Q: What surface of the target does the binder cover?

A: The target is the universal stress protein UspA from Eggerthellaceae. The binder's first strand pairs with an exposed strand edge, while its first helix rests against a neighbouring target helix. Nothing here is measured: structures and binding effects alike are model predictions.

Q: These are the starting sequences.

Target: MAVNTMLVAYDESEGAARALDMAASLAETNPQAHIDIVYVVPIPMLDEQQMVNFREILDMMLSDGEELLAEAGQRMGEDVAARTDSLLLTGTSPATEILKLIDQRDYDLVIVGNRGLSGLKEYMGSVSHKVLHGSSVPVLIAK

Binder: MRIYIIFSIELPHEFIIDLYGRSGEYEFIEKYENLTKEEIDKVAEKYEEKYGEDFRVFIQKPSGTVYIFRRKKKKKKQ

Predicted complex (target, then binder):
Amino acid sequence: MAVNTMLVAYDESEGAARALDMAASLAETNPQAHIDIVYVVPIPMLDEQQMVNFREILDMMLSDGEELLAEAGQRMGEDVAARTDSLLLTGTSPATEILKLIDQRDYDLVIVGNRGLSGLKEYMGSVSHKVLHGSSVPVLIAK
Amino acid sequence: MRIYIIFSIELPHEFIIDLYGRSGEYEFIEKYENLTKEEIDKVAEKYEEKYGEDFRVFIQKPSGTVYIFRRKKKKKKQ
């Protein structure tokens, strides 16, 4: 089965780099492949006045997210990067926003990182766990 | 590689302008309303040709309101 559209759920975990590398490798063997890289900035549910007070923090969080996605782009070769888009989402629940994106688009494969800590299995990343359980699309866990 | 910034809540116009346009890193260029996904991609392509990677596409859903910001040039520092 050809994998033409991939979503990489990118976060600050060590597995995120492996997930991205796996997607890039798949894209190198399929010139028709396209990658969306998604990172979700977690924001609290705030009313308008609280959001005004949160502005400086939100700016910093958005800037950090943009830098994270730029690093992801630098890991790719020029050809693959040209076939990749970065999506910086915001929401109160990162897993929920990723699952909404999966339901709104036609991905062939979703790739997530894992906390591969052998002695700490109960500390598996909650976003990856929720995406695995909630996805309507095949999920590949990069270990 | 393009970067889209997507909010799932509606924020006031002045808040968005203050967040990106007046923070000192970006300047506000243009606002579009009620764009479809296809139209957003065309707008992004237009500004990518113009500014390269020194722009941002800020999207509010579900309204389809889109803001374009341009990254300001670096200043020399002592």

Each variant is compared with the parent, the best design so far. Is Q60I favourable or unfavourable for binding?

A: Neither; it is predicted to be neutral, and the parent stays. Position 60, in the binder's third strand, makes no lasting contact with the target as either glutamine or isoleucine.

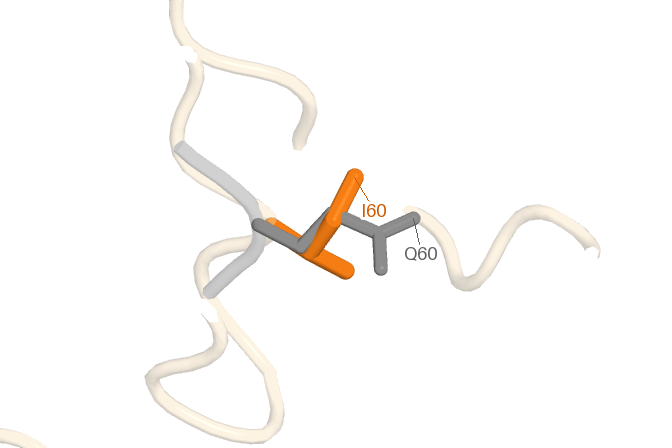
Q60I, with the old side chain gray and the new one orange; target residues, blue in these close-ups, are too distant to appear. Only one of the repeated predictions is pictured each time, with dashes for its possible hydrogen bonds; the text counts only contacts that most of the models share.

Q: What does R2E+F15I+D18E do to the strength of the complex?

A: It is predicted to weaken it greatly. In the parent, Arg2 pairs its backbone with target Ser86, Phe15 lies against target Met51, Val52, Arg55 and Leu58, and Asp18 forms a salt bridge with Arg55. The variant cannot be placed reliably on the target, so no single edit can be blamed.

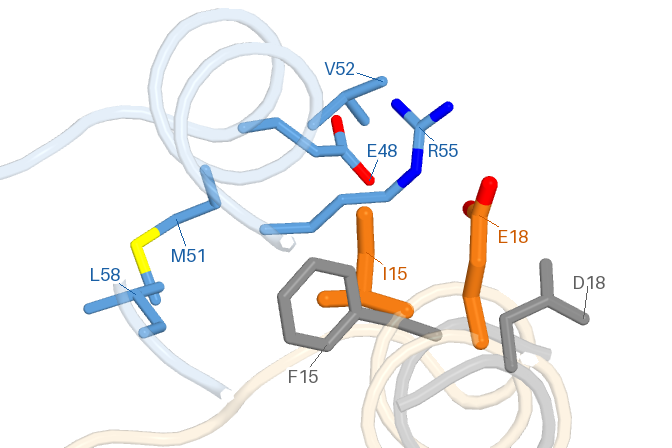
F15I+D18E near target Met51, Val52, Arg55 and Leu58.

Q: Does Y4F compromise recognition of the target?

A: No, predicted recognition improves, and this becomes the parent. Phe4 keeps the tyrosine's backbone hydrogen bonds to target Ser86 and Leu88 and its packing against Asp85 and Leu87, so the hydroxyl seems dispensable. Binder Arg2 also gains a salt bridge to Asp85, and Ile6 reaches Leu87, which may explain the gain.

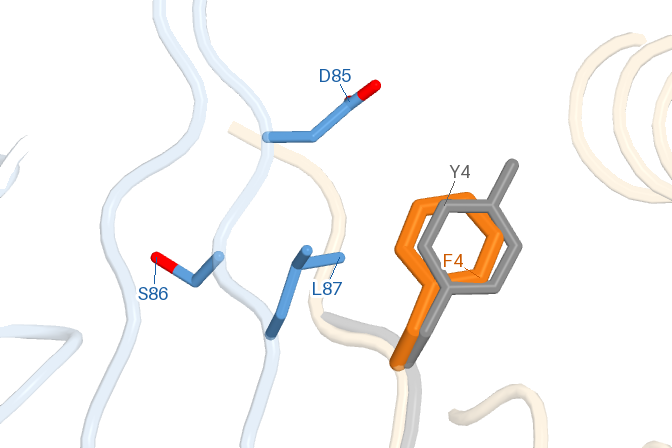
Y4F beside target Asp85, Ser86 and Leu87.

Q: Is the effect of I5V+K37Q+R56L on affinity positive, negative or null?

A: Positive in the prediction, and all three edits are carried forward. Val5 touches target Leu88 as isoleucine did. Gln37, in the binder's second helix, removes a positive charge beside target Arg105, plausibly easing repulsion. Leu56, in the third strand, gives up a salt bridge to target Glu66 and only grazes it. This variant cannot apportion the credit.

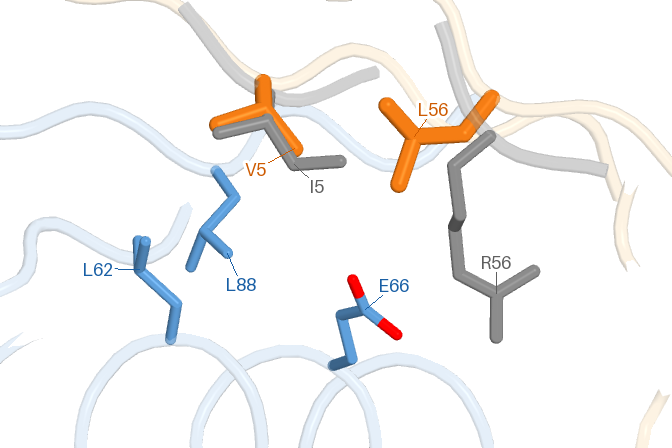
I5V+R56L near target Leu62, Glu66 and Leu88.

Q: Is V5L+I9F+L56R bad news for binding?

A: Yes, predicted binding is worse. Leu5 still meets target Leu88, Phe9 adds a contact from a binder loop to target Ile43, and Arg56 restores the bridge to Glu66. These contacts look helpful and do not explain the loss.

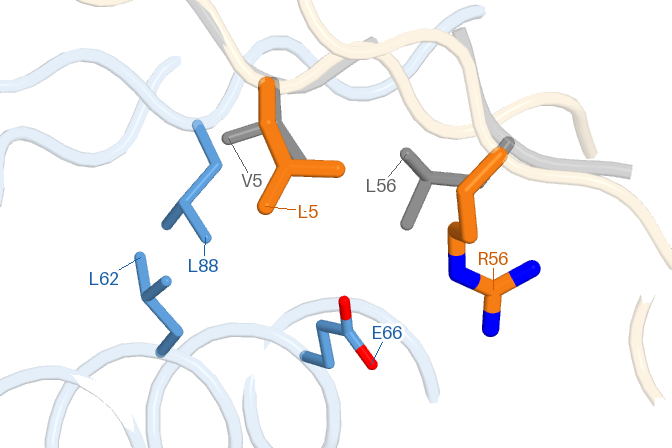
V5L+L56R near target Leu62, Glu66 and Leu88.

Q: How would binding shift with I9F+Y26F+K76E?

A: It is not expected to shift, so the parent stays. Phe9 again reaches target Ile43, while Phe26, in the second strand, lacks the hydroxyl that bonded to target Glu66. Binder Tyr20 picks up a hydrogen bond to Glu66, perhaps compensating. Position 76 stays off the interface.

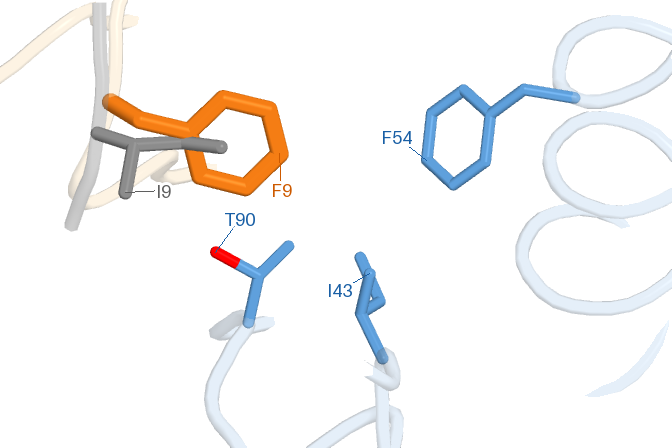
I9F near target Ile43, Phe54 and Thr90.

Q: Is I6L+S8R+R22H favourable or unfavourable?

A: Strongly unfavourable, by prediction. Leu6 keeps the backbone pairing with target Leu88 but loses that with Thr90. Arg8, replacing a loop serine that skimmed Thr90 and Glu97, bridges to target Glu97 but approaches the like-charged Lys100. His22 removes a positive charge near target Arg55. Fraying at the end of the paired strand may outweigh any electrostatic benefit.

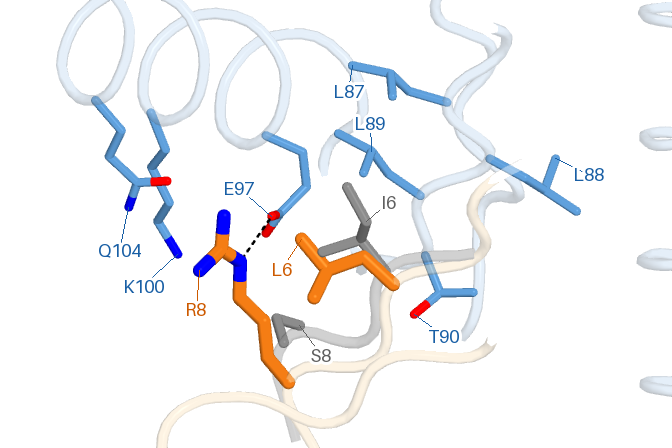
I6L+S8R near target Leu88, Thr90, Glu97 and Lys100.

Q: What does M1S+I3L+K61L do to the complex's strength?

A: Nothing notable is predicted, and the parent is kept. Ser1 trades methionine's contact with target Gly73 for a hydrogen bond to Ser86. Leu3 covers target Glu66 and Ser86 as isoleucine did, and Leu61 loses just a glancing contact with target Gln104.

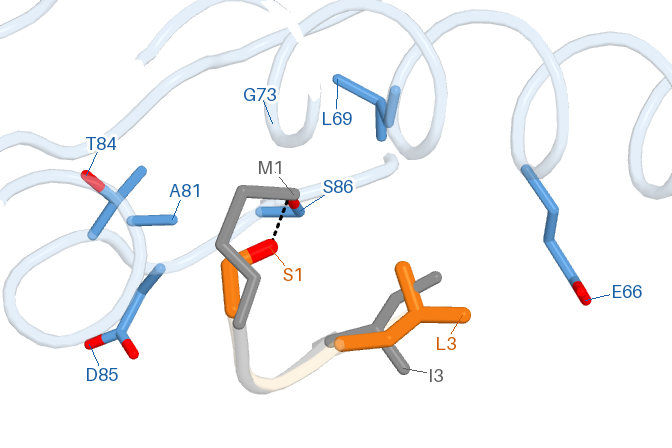
M1S+I3L near target Glu66, Gly73, Thr84 and Ser86.

Q: Does Q37R compromise recognition?

A: No, predicted recognition is unaffected, and Gln37 stays. Arginine hydrogen-bonds to the backbone of target Gln104 but puts a positive charge against Arg105, which glutamine only brushed. The effects may cancel.

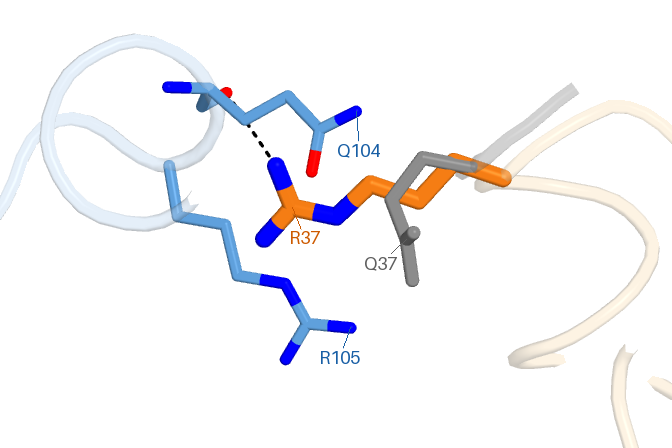
Q37R beside target Gln104 and Arg105.

Q: Is the effect of S8E+L11Q+E53D on affinity positive, negative or null?

A: The computed effect is strongly negative. Glu8 puts an acid beside target Glu97, a likely source of repulsion. Gln11 lies against target Met51 more closely than leucine did, but offers it a polar group. Asp53 loses a faint contact with target Ala82.

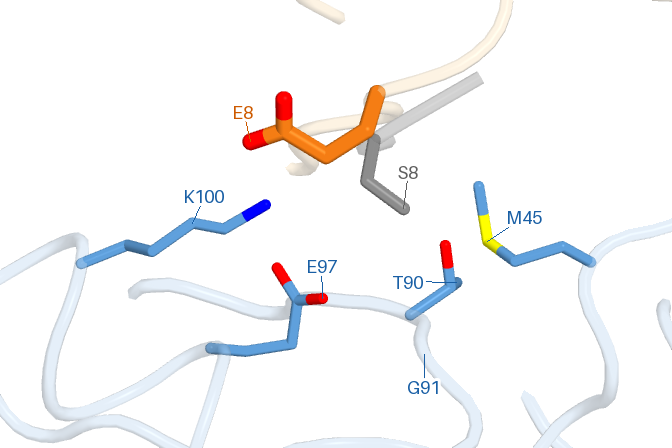
S8E near target Thr90, Glu97 and Lys100.

Q: Is Y20I+L56H+K75F bad news for binding?

A: Yes, the prediction is much worse. Binder Tyr20 lightly touched target Leu62 and Glu66, and Leu56 skimmed Glu66; neither replacement holds a contact. Binder Phe7 also loses target Leu58, while position 75 stays clear. The binder may be sitting less snugly against the target helix.

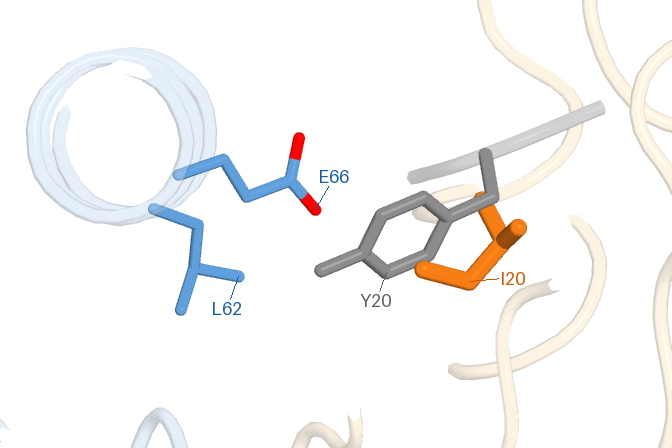
Y20I near target Leu62 and Glu66.

Q: How would binding shift with L56R alone?

A: It is predicted to weaken. Arg56 regains its salt bridge to target Glu66, but binder Ile3 loses Glu66 and Ser86, and Asp18 slips off target Arg55. The bridge apparently does not repay the rearrangement, suggesting that Leu56 contributed to the earlier gain.

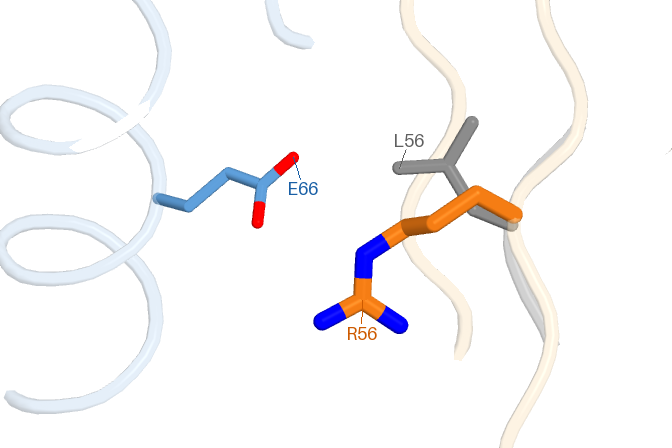
L56R beside target Glu66.

Q: Is F4L favourable or unfavourable?

A: It is predicted to be very unfavourable. Leu4 keeps the backbone pairing and the contact with target Leu87 but no longer covers Asp85. Tyrosine and phenylalanine both span those residues, so a broad aromatic ring seems important here.

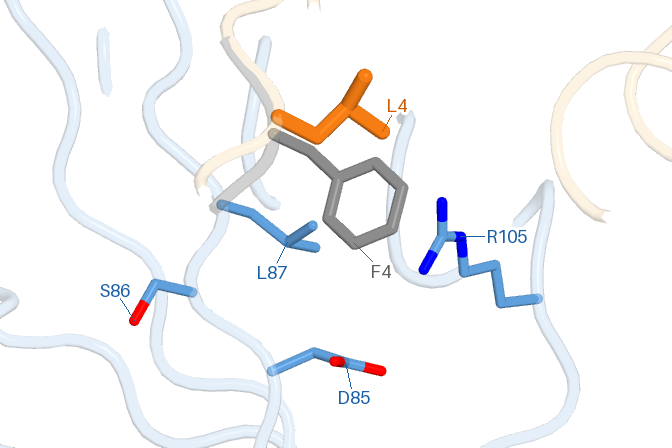
F4L beside target Asp85, Ser86 and Leu87.

Q: What does F7L+F15W+L19V do to the complex's strength?

A: It strengthens the modelled complex, and this becomes the parent. Leu7 keeps target Leu62 and Thr90 but releases Leu58. In the binder's first helix, Trp15 extends phenylalanine's coverage of target Arg55 and Leu58 to Asp59, while Val19 withdraws from Leu58 and Leu62, keeping Asp59. The smaller neighbours may make room for the larger ring, though no edit is isolated. Binder Met1 and Arg2 also gain backbone bonds to target Ala81 and Thr84.

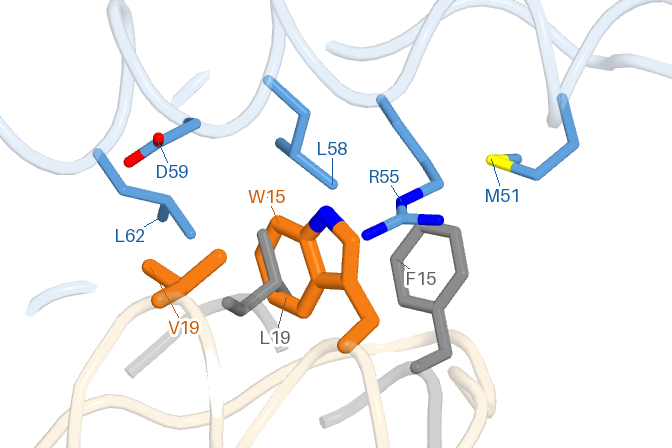
F15W+L19V near target Arg55, Leu58, Asp59 and Leu62.

Q: Does S8Y compromise recognition?

A: Yes, severely, according to the prediction. In this parent, Ser8 hydrogen-bonds to target Thr90 through both backbone and side chain. Tyrosine loses those bonds and merely brushes Thr90, Glu97 and Gln104, while binder Leu7, Ile9 and Trp15 also lose contacts. The site probably needs something small, consistent with the variants carrying arginine or glutamate.

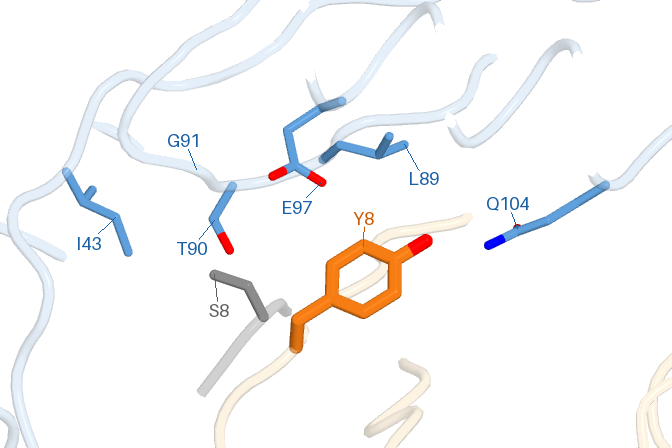
S8Y near target Thr90, Glu97 and Gln104.

Q: Is the effect of V5Q+L56Y+K61A on affinity positive, negative or null?

A: Strongly negative in the prediction, with no dependable bound arrangement to inspect. In the parent, Val5 rests against target Leu88, while Leu56 and Lys61 graze target Glu66 and Gln104. A polar glutamine facing Leu88 or a bulky Tyr56 could be responsible.

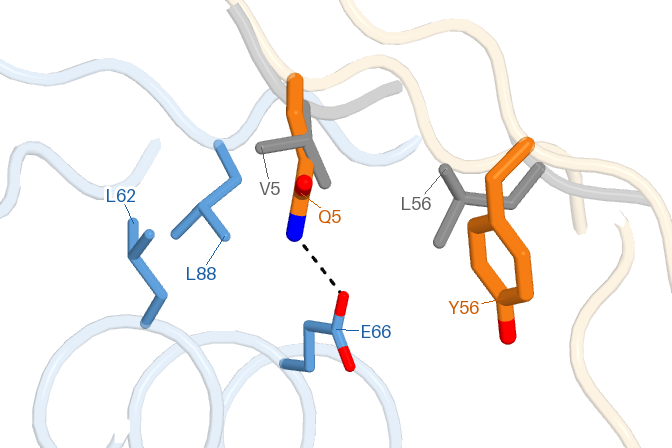
V5Q+L56Y near target Leu62, Glu66 and Leu88.

Q: Is E53R bad news for binding?

A: Yes, predicted binding is weaker. The loop glutamate only skimmed target Ala81 and Ala82, whereas arginine bonds to the Thr84 backbone and bridges to Asp85. However, binder Met1 loses its backbone bond to Ala81 and its packing against Asp85 and Ser86, so Arg53 seems to displace a more useful contact.

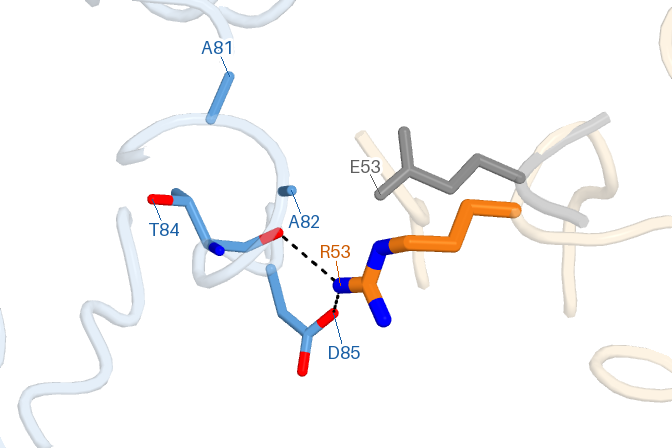
E53R near target Ala81, Thr84 and Asp85.

Q: How would binding shift with L11P+W15F+L56I?

A: It is expected to weaken greatly. Pro11 still touches target Met51, and Ile56 grazes Glu66 much as leucine did. Phe15 keeps target Arg55 and Leu58 but exchanges Asp59 for Met51, and the backbone bonds from binder Met1 to Ala81 and Arg2 to Thr84 disappear. A smaller ring or a stiffer loop could shift the binder, but these edits are not separated.

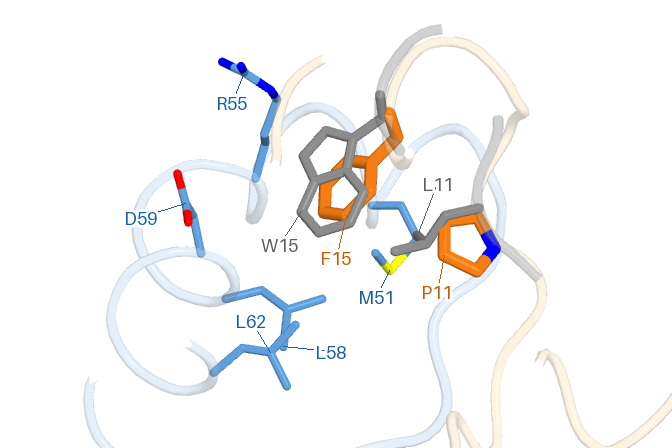
W15F+L11P near target Met51, Arg55, Leu58 and Asp59.

Q: Which design is best overall?

A: The one carrying Y4F+I5V+F7L+F15W+L19V+K37Q+R56L. Its predicted binding is far better than the starting design's, and its interface is modelled with confidence.

Final binder: MRIFVILSIELPHEWIIDVYGRSGEYEFIEKYENLTQEEIDKVAEKYEEKYGEDFLVFIQKPSGTVYIFRRKKKKKKQ

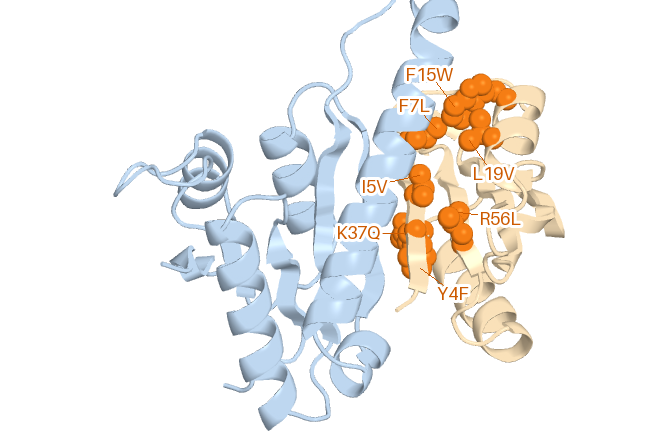
The final complex, with the target pale blue, the binder pale orange and the changed side chains as orange spheres.

Q: What does this target want from a binder?

A: The predictions favour sustained backbone pairing, with binder Arg2, Phe4 and Ile6 running along target Thr84 to Thr90 and Met1 holding Ala81. They favour an aromatic ring at binder position 4, preferably phenylalanine, a compact nonpolar residue at 5 against target Leu88, and a small hydrogen-bonding serine at 8 beside Thr90.

Against the target helix, they favour binder Trp15 over Arg55, Leu58 and Asp59, in combination with the smaller Leu7 and Val19. Binder Ile9 and Leu11 supply nonpolar cover for target Met51, and Tyr20 offers a hydroxyl to Glu66. Leucine is preferred at binder position 56.

They argue against shrinking the ring at 4, putting bulk or charge at 8, and placing arginine at 53 or 56, where a new salt bridge comes at the expense of existing contacts.